# Mutating a nanobody against an LprI-like domain

Our target is the lysozyme inhibitor LprI-like N-terminal domain-containing protein from Novosphingobium sp. KN65.2.

Target sequence: MRAKNLGILGKVNPMAEPMTNYEMKVAQGEQLAVAETQLQSVLTDLESELSSLEIEALRQVQSQWRAYRDGLRNFAMRRYDGGTNASLAGIAAALQETRRRTNELLQEISDRTIERRP

Starting nanobody, numbered sequentially like the target: QVQLQESGGGLVQAGGSLRLSCAASGHTYSIVATGWFRQAPGKEREFVGAIDKFDGSTSYADSVKDRFTISRDNAKNTVYLEMNNLKPEDTAVYYCAALTNVTLSPRDPSNYAYWGQGTQVTVSS

Modelled complex:
């Protein structure tokens, strides 16, 4: 949705149009940033229940996972000849995978609390 | 497993206020949002509001916006529903619920994995 800058004396030429691909890219980019913050919060919670060796192992998994997610993003972008459509596809793929990983870690927290495993 | 316990319900006159509490225990790190729902006799359970665990942002049903406020006390694992300017139509059993999946909408009661037993709120005219 476009901004509502209508009340400023003659400085803005307002528009009423459907959301463009560029505007969708910005909105999805903001969602990806939120999802990344959520993932980091869940990682912090999980690490609080882990030993030092387990934390080290988890961080290695996360490094490999980030490379995988970046690969998914790049793969999704190749369906297009660049531009906004390629960027939108890449952001969508990264967002979906980031949320999937977060839910996976939430499940790990639930499993470990039940079993109380080191 | 998350256990939720509501408290603070009761009888209040129209225009009055109540504060409900939702105390969480168990796997509380798995909670991603806490929602409040209500059910009047003969009606479907309806969304009242929710609070996001990560950033504390809130959302509300239009019927209660500006009268109800959700807040949290992380040290006590407790979420509150402050209800002001109560009306007879606010009479219902109020439930808190825990969402445990970041891709599911907090507005749909079928998305919530854990529920409290409910607390009665009665608003007399």

Every structure and effect I describe comes from computer prediction, and none is measured.

## L104Y

We begin in the binder's CDR3, where Leu104 has no steady contact with the target. The L104Y variant shows reduced predicted binding. Tyrosine finds no partner either, so the contacts don't explain the drop, and we keep leucine.

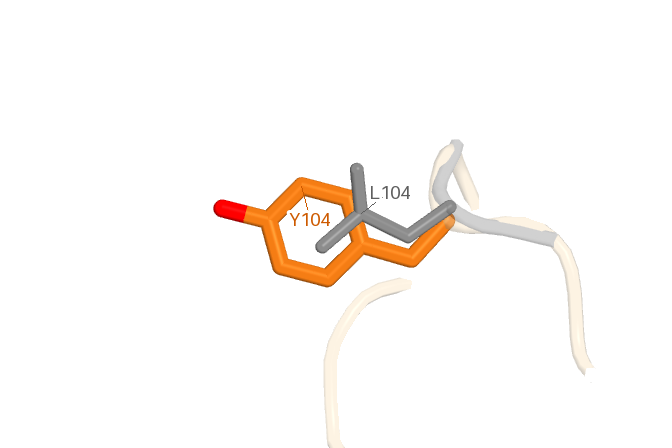
L104Y has no target residue near enough to draw; in these close-ups, old side chains are gray, new ones orange and target residues blue. Here and below, any dashes link polar atoms that lie close in one sampled model; the description keeps to bonds found in a majority of the models.

## S30N/K53D/T103I

Ser30 in CDR1 grazes the target's Leu106 and Ile109, Lys53 in CDR2 grazes its Asp45, and Thr103 in CDR3 rests against its Arg99. Per the model, S30N/K53D/T103I probably lowers affinity sharply. No reliable complex emerges. An aspartate near Asp45 could be repelled, but we can't separate the three mutations.

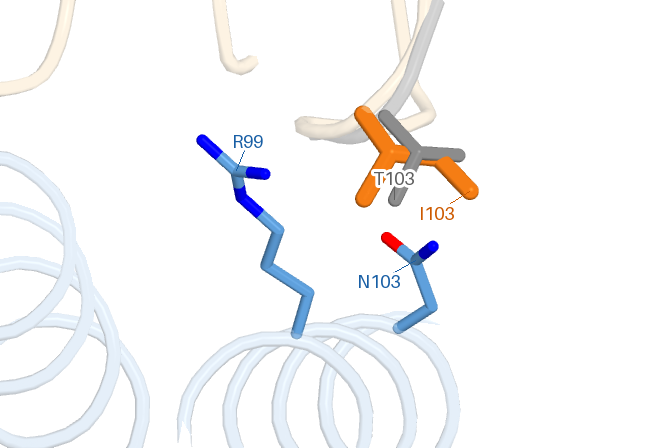
T103I is overlaid on the parent's pose, with target Arg99 and Asn103.

## T100Q

Thr100 in CDR3 only brushes the target's Asn103 and Leu106. When introduced into this binder, T100Q improves predicted binding. Glutamine keeps those light contacts and just reaches target Ser110. Meanwhile, binder Ser30 settles against target Ile109 and Ser110, and binder His27 leaves target Thr113. I infer that the longer side chain helps reseat CDR1. This variant becomes the parent sequence.

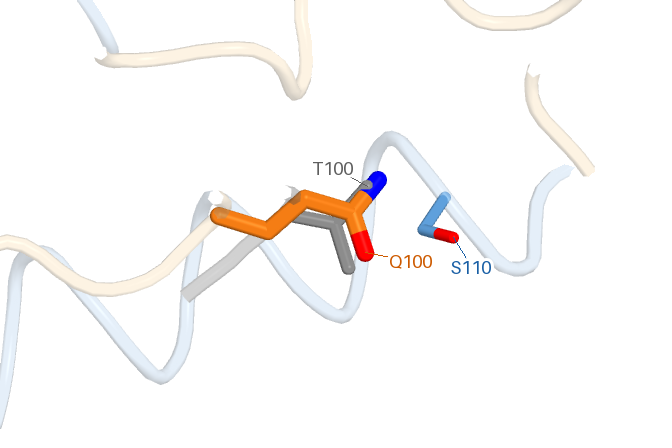
T100Q is shown with target Ser110.

## Y29F

Tyr29 in CDR1 now lies against the target's Asp45, Glu49 and Ile109. Compared with the parent sequence, Y29F produces about equivalent predicted binding. Phenylalanine touches the same residues, suggesting that the hydroxyl contributes little. Tyrosine stays.

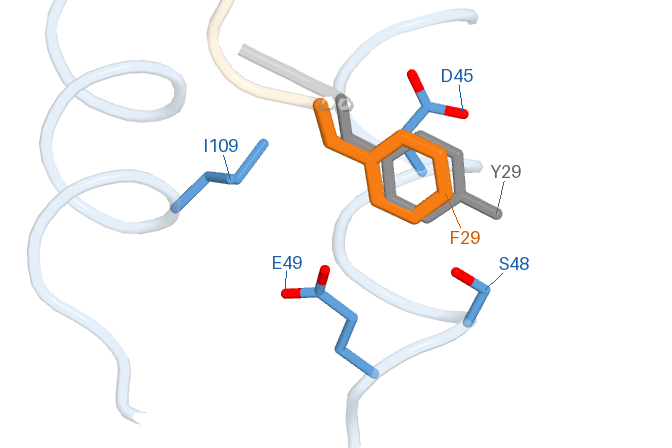
Y29F is shown with target Asp45, Ser48, Glu49 and Ile109.

## S30I/D52W/F54L

Ser30 contacts target Ile109 and Ser110. In CDR2, Asp52 has no steady partner, while Phe54 covers Gln38, Ser41 and Val42 on a target helix. As a result of S30I/D52W/F54L, much of the predicted affinity is lost. The model can't place the binder with confidence. Added bulk at 30 or 52, or the missing ring at 54, could each be responsible.

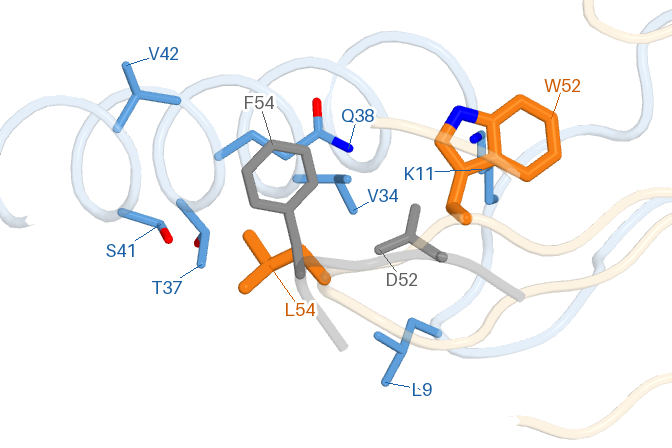
F54L and D52W are shown with target residues including Leu9, Gln38, Ser41 and Val42.

## D52L/F54Y/N101S

Here Asp52 and Phe54 change along with CDR3's Asn101, which touches and hydrogen-bonds to target Asn103. The way I read the prediction, D52L/F54Y/N101S is a large loss for binding. The binder's placement is uncertain. Serine may be too short to keep the hydrogen bond, though either CDR2 mutation could matter as much.

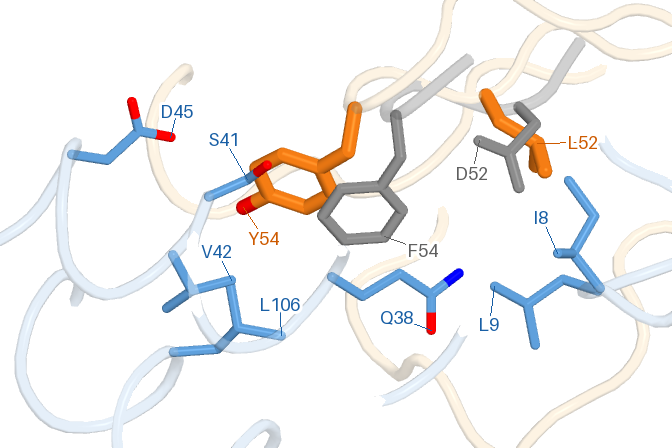
F54Y and D52L are shown with target residues including Ile8, Leu9, Gln38, Ser41 and Val42.

## H27Y/S57N/V102I

His27 in CDR1 rests on target Ser110 and Arg112, and Ser57 in CDR2 has no steady contact. Val102 in CDR3 sits against target Arg99 and Thr102, with a backbone hydrogen bond to target Asn103. The H27Y/S57N/V102I variant shows greatly reduced predicted binding.

Yet contacts appear. Tyr27 trades its old partners for target Thr113 and Glu49, hydrogen-bonding to the latter. Asn57 bonds to the backbone of target Leu6, and Ile102 adds target Ile8. Binder Gln1, Ala50 and Asp52 gain contacts too, while Tyr29 loses target Ile109. CDR1 may be displaced, but the contacts don't settle the cause. We keep the parent sequence.

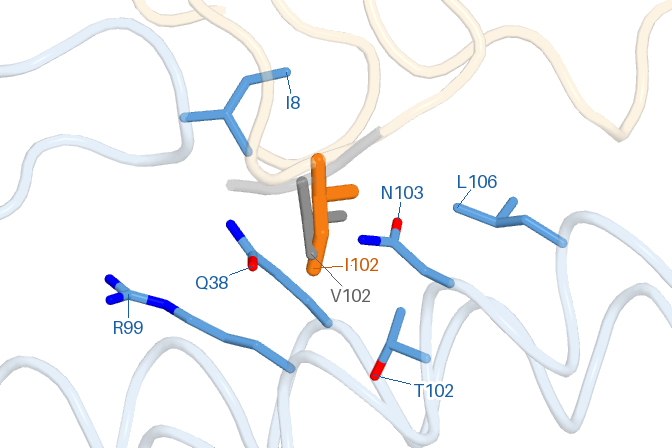
V102I is shown with target Ile8, Gln38, Arg99, Thr102, Asn103 and Leu106.

## V102I

Now take Val102 alone, beside target Arg99, Thr102 and Asn103. Per the model, V102I probably lowers affinity a great deal. There is no trustworthy complex to inspect, so I can only say that this sequence background seems to tolerate the extra carbon poorly.

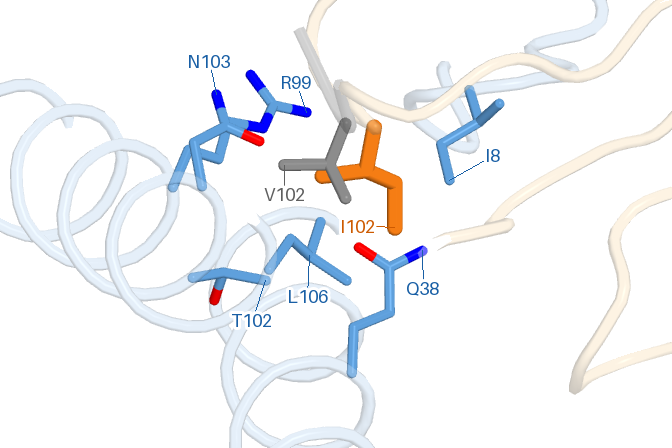
V102I is overlaid on the parent's pose, with target residues including Ile8, Arg99, Thr102 and Asn103.

## F54H/L99V/N101T

Phe54 covers target Gln38, Ser41 and Val42, CDR3's Leu99 has no steady partner, and Asn101 bonds to target Asn103. When introduced into this binder, F54H/L99V/N101T severely impairs predicted binding. No convincing arrangement is found. A more polar ring may suit Val42 poorly, and threonine may miss the hydrogen bond, but neither is tested alone.

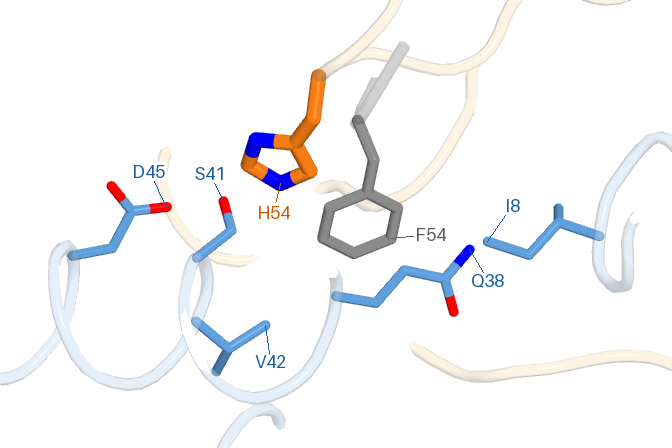
F54H is overlaid on the parent's pose, with target Ile8, Gln38, Ser41, Val42 and Asp45.

## K53Y/L99F/V102E

In the parent sequence, Lys53 forms a salt bridge with target Asp45, Leu99 makes no lasting contact, and Val102 lies against target Arg99 and Thr102. Against that parent, K53Y/L99F/V102E produces far looser predicted binding. The model offers no dependable complex. Tyrosine can't form the salt bridge, and glutamate puts charge where a nonpolar side chain fits; either could contribute.

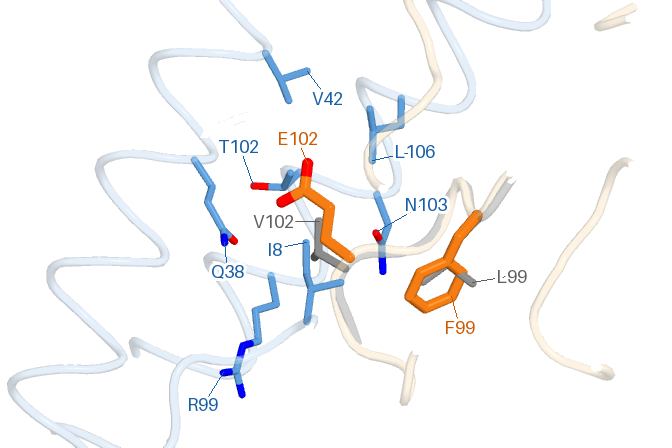
V102E and L99F are overlaid on the parent's pose, with target residues including Ile8, Arg99, Thr102 and Leu106.

## S105D

Ser105 in CDR3 has no steady contact with the target. As a result of S105D, predicted affinity falls steeply. The binder no longer has a well-defined placement. Contacts don't explain this, although the new charge might disturb the loop's shape.

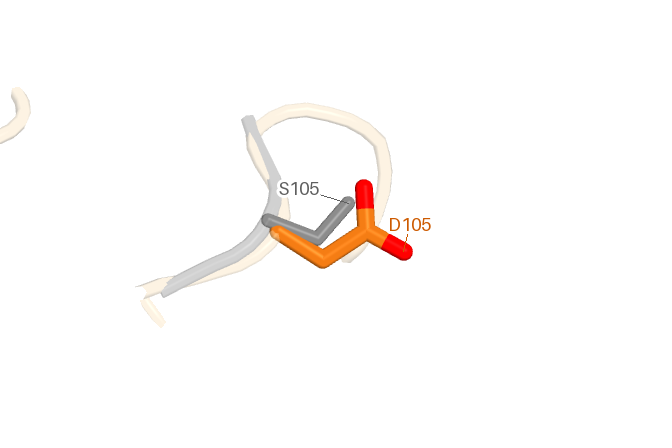
S105D is overlaid on the parent's pose, with no target residue near enough to draw.

## S30L/F54Y/L104Y

Ser30 touches target Ile109 and Ser110, Phe54 touches target Gln38, Ser41 and Val42, and Leu104 has no steady partner. As I read the model, S30L/F54Y/L104Y is a major loss for binding. The complex is too uncertain to interpret. L104Y already costs something alone, and larger side chains at 30 and 54 may add crowding.

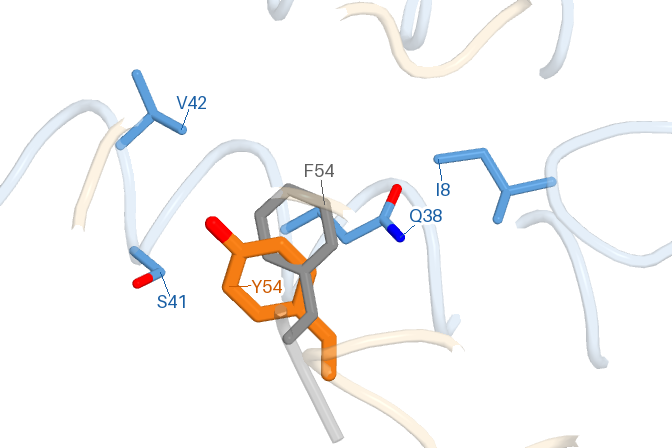
F54Y is shown with target Ile8, Gln38, Ser41 and Val42.

## K53R

We return to Lys53 and its salt bridge with target Asp45. The K53R variant shows essentially unchanged predicted binding. Arginine keeps the bridge, so either positive side chain appears to serve. Lysine stays.

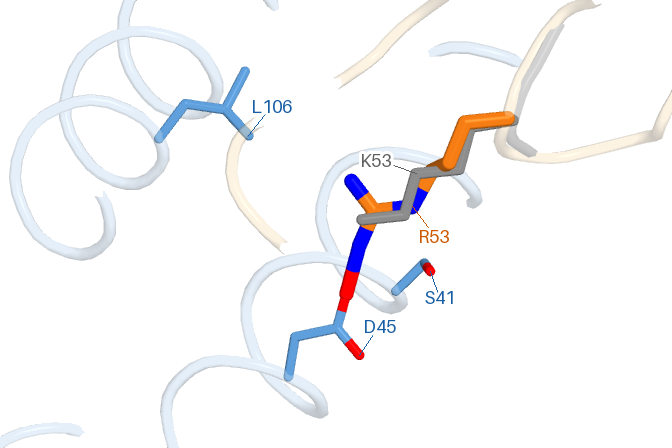
K53R is shown with target Ser41, Asp45 and Leu106.

## Y29R/V102I/T103D

Tyr29 lies against target Asp45, Glu49 and Ile109. Val102 contacts target Arg99, Thr102 and Asn103, and binder Thr103 also leans on Arg99. Per the model, Y29R/V102I/T103D probably boosts affinity, and it becomes the parent sequence.

Arg29 gives up Ile109 but forms salt bridges with Asp45 and Glu49 and a hydrogen bond to target Ser48. Asp103 forms a salt bridge with Arg99 and a hydrogen bond to target Asn103. Ile102 keeps valine's contacts and adds target Ile8, while binder Gln100 now hydrogen-bonds to target Ser110.

Matching charges at two sites is a plausible explanation, though no mutation earns the credit individually. Remember that V102I alone is strongly unfavorable in the model, so its effect may depend on its companions.

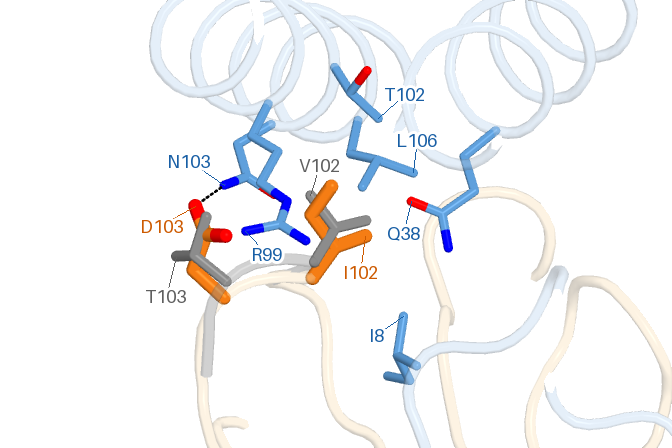
V102I and T103D are shown with target Ile8, Gln38, Arg99, Thr102, Asn103 and Leu106.

## T28V

Thr28 in CDR1 has no steady target contact. When introduced into this binder, T28V has little or no effect on predicted binding. Valine is similar in shape and also finds no partner, which may explain the indifference. Threonine stays.

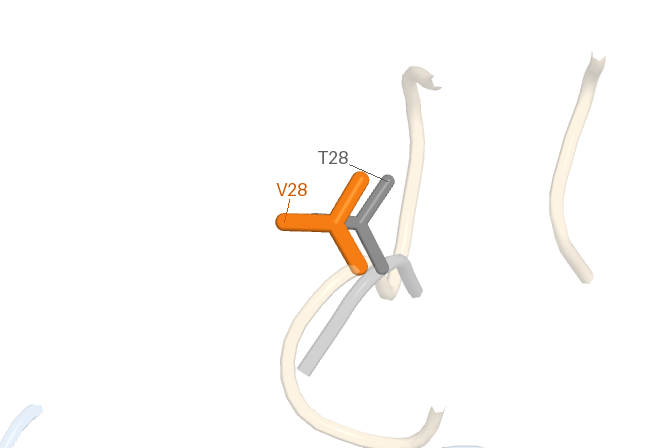
T28V is shown, with no target residue near enough to draw.

## What this target wants

The best design carries Y29R/T100Q/V102I/T103D. Its predicted binding is far better than the starting nanobody's, with moderate confidence in the interface.

Final sequence: QVQLQESGGGLVQAGGSLRLSCAASGHTRSIVATGWFRQAPGKEREFVGAIDKFDGSTSYADSVKDRFTISRDNAKNTVYLEMNNLKPEDTAVYYCAALQNIDLSPRDPSNYAYWGQGTQVTVSS

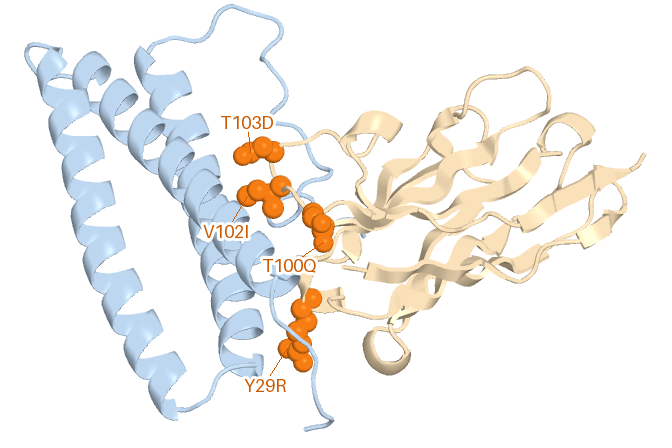
The final complex shows the target in pale blue, the binder in pale orange and the mutated side chains as orange spheres.

The predictions favor complementary charges. Binder Arg29 faces the target's acidic Asp45 and Glu49, lysine or arginine at 53 pairs with Asp45, and binder Asp103 meets target Arg99. They also favor glutamine at 100, which ends up hydrogen-bonded to target Ser110.

For packing, the best model puts Phe54 against target Ile8, Gln38, Ser41 and Val42, and a branched nonpolar side chain at 102 against target Ile8, Arg99 and Thr102. Binder Val32 touches target Ile8 and Leu106, and Asp52 and Asp55 hydrogen-bond to the backbone of the target's N-terminal loop.

I would also keep His27 and the small Ser30 near target Ser110, and Asn101 for its bond to target Asn103. Every variant replacing one of these, or Phe54, fares far worse, though always with other mutations present.

Finally, the predictions argue against removing the positive charge at 53, introducing V102I by itself, or making L104Y or S105D, even though those two positions have no steady contact with the target.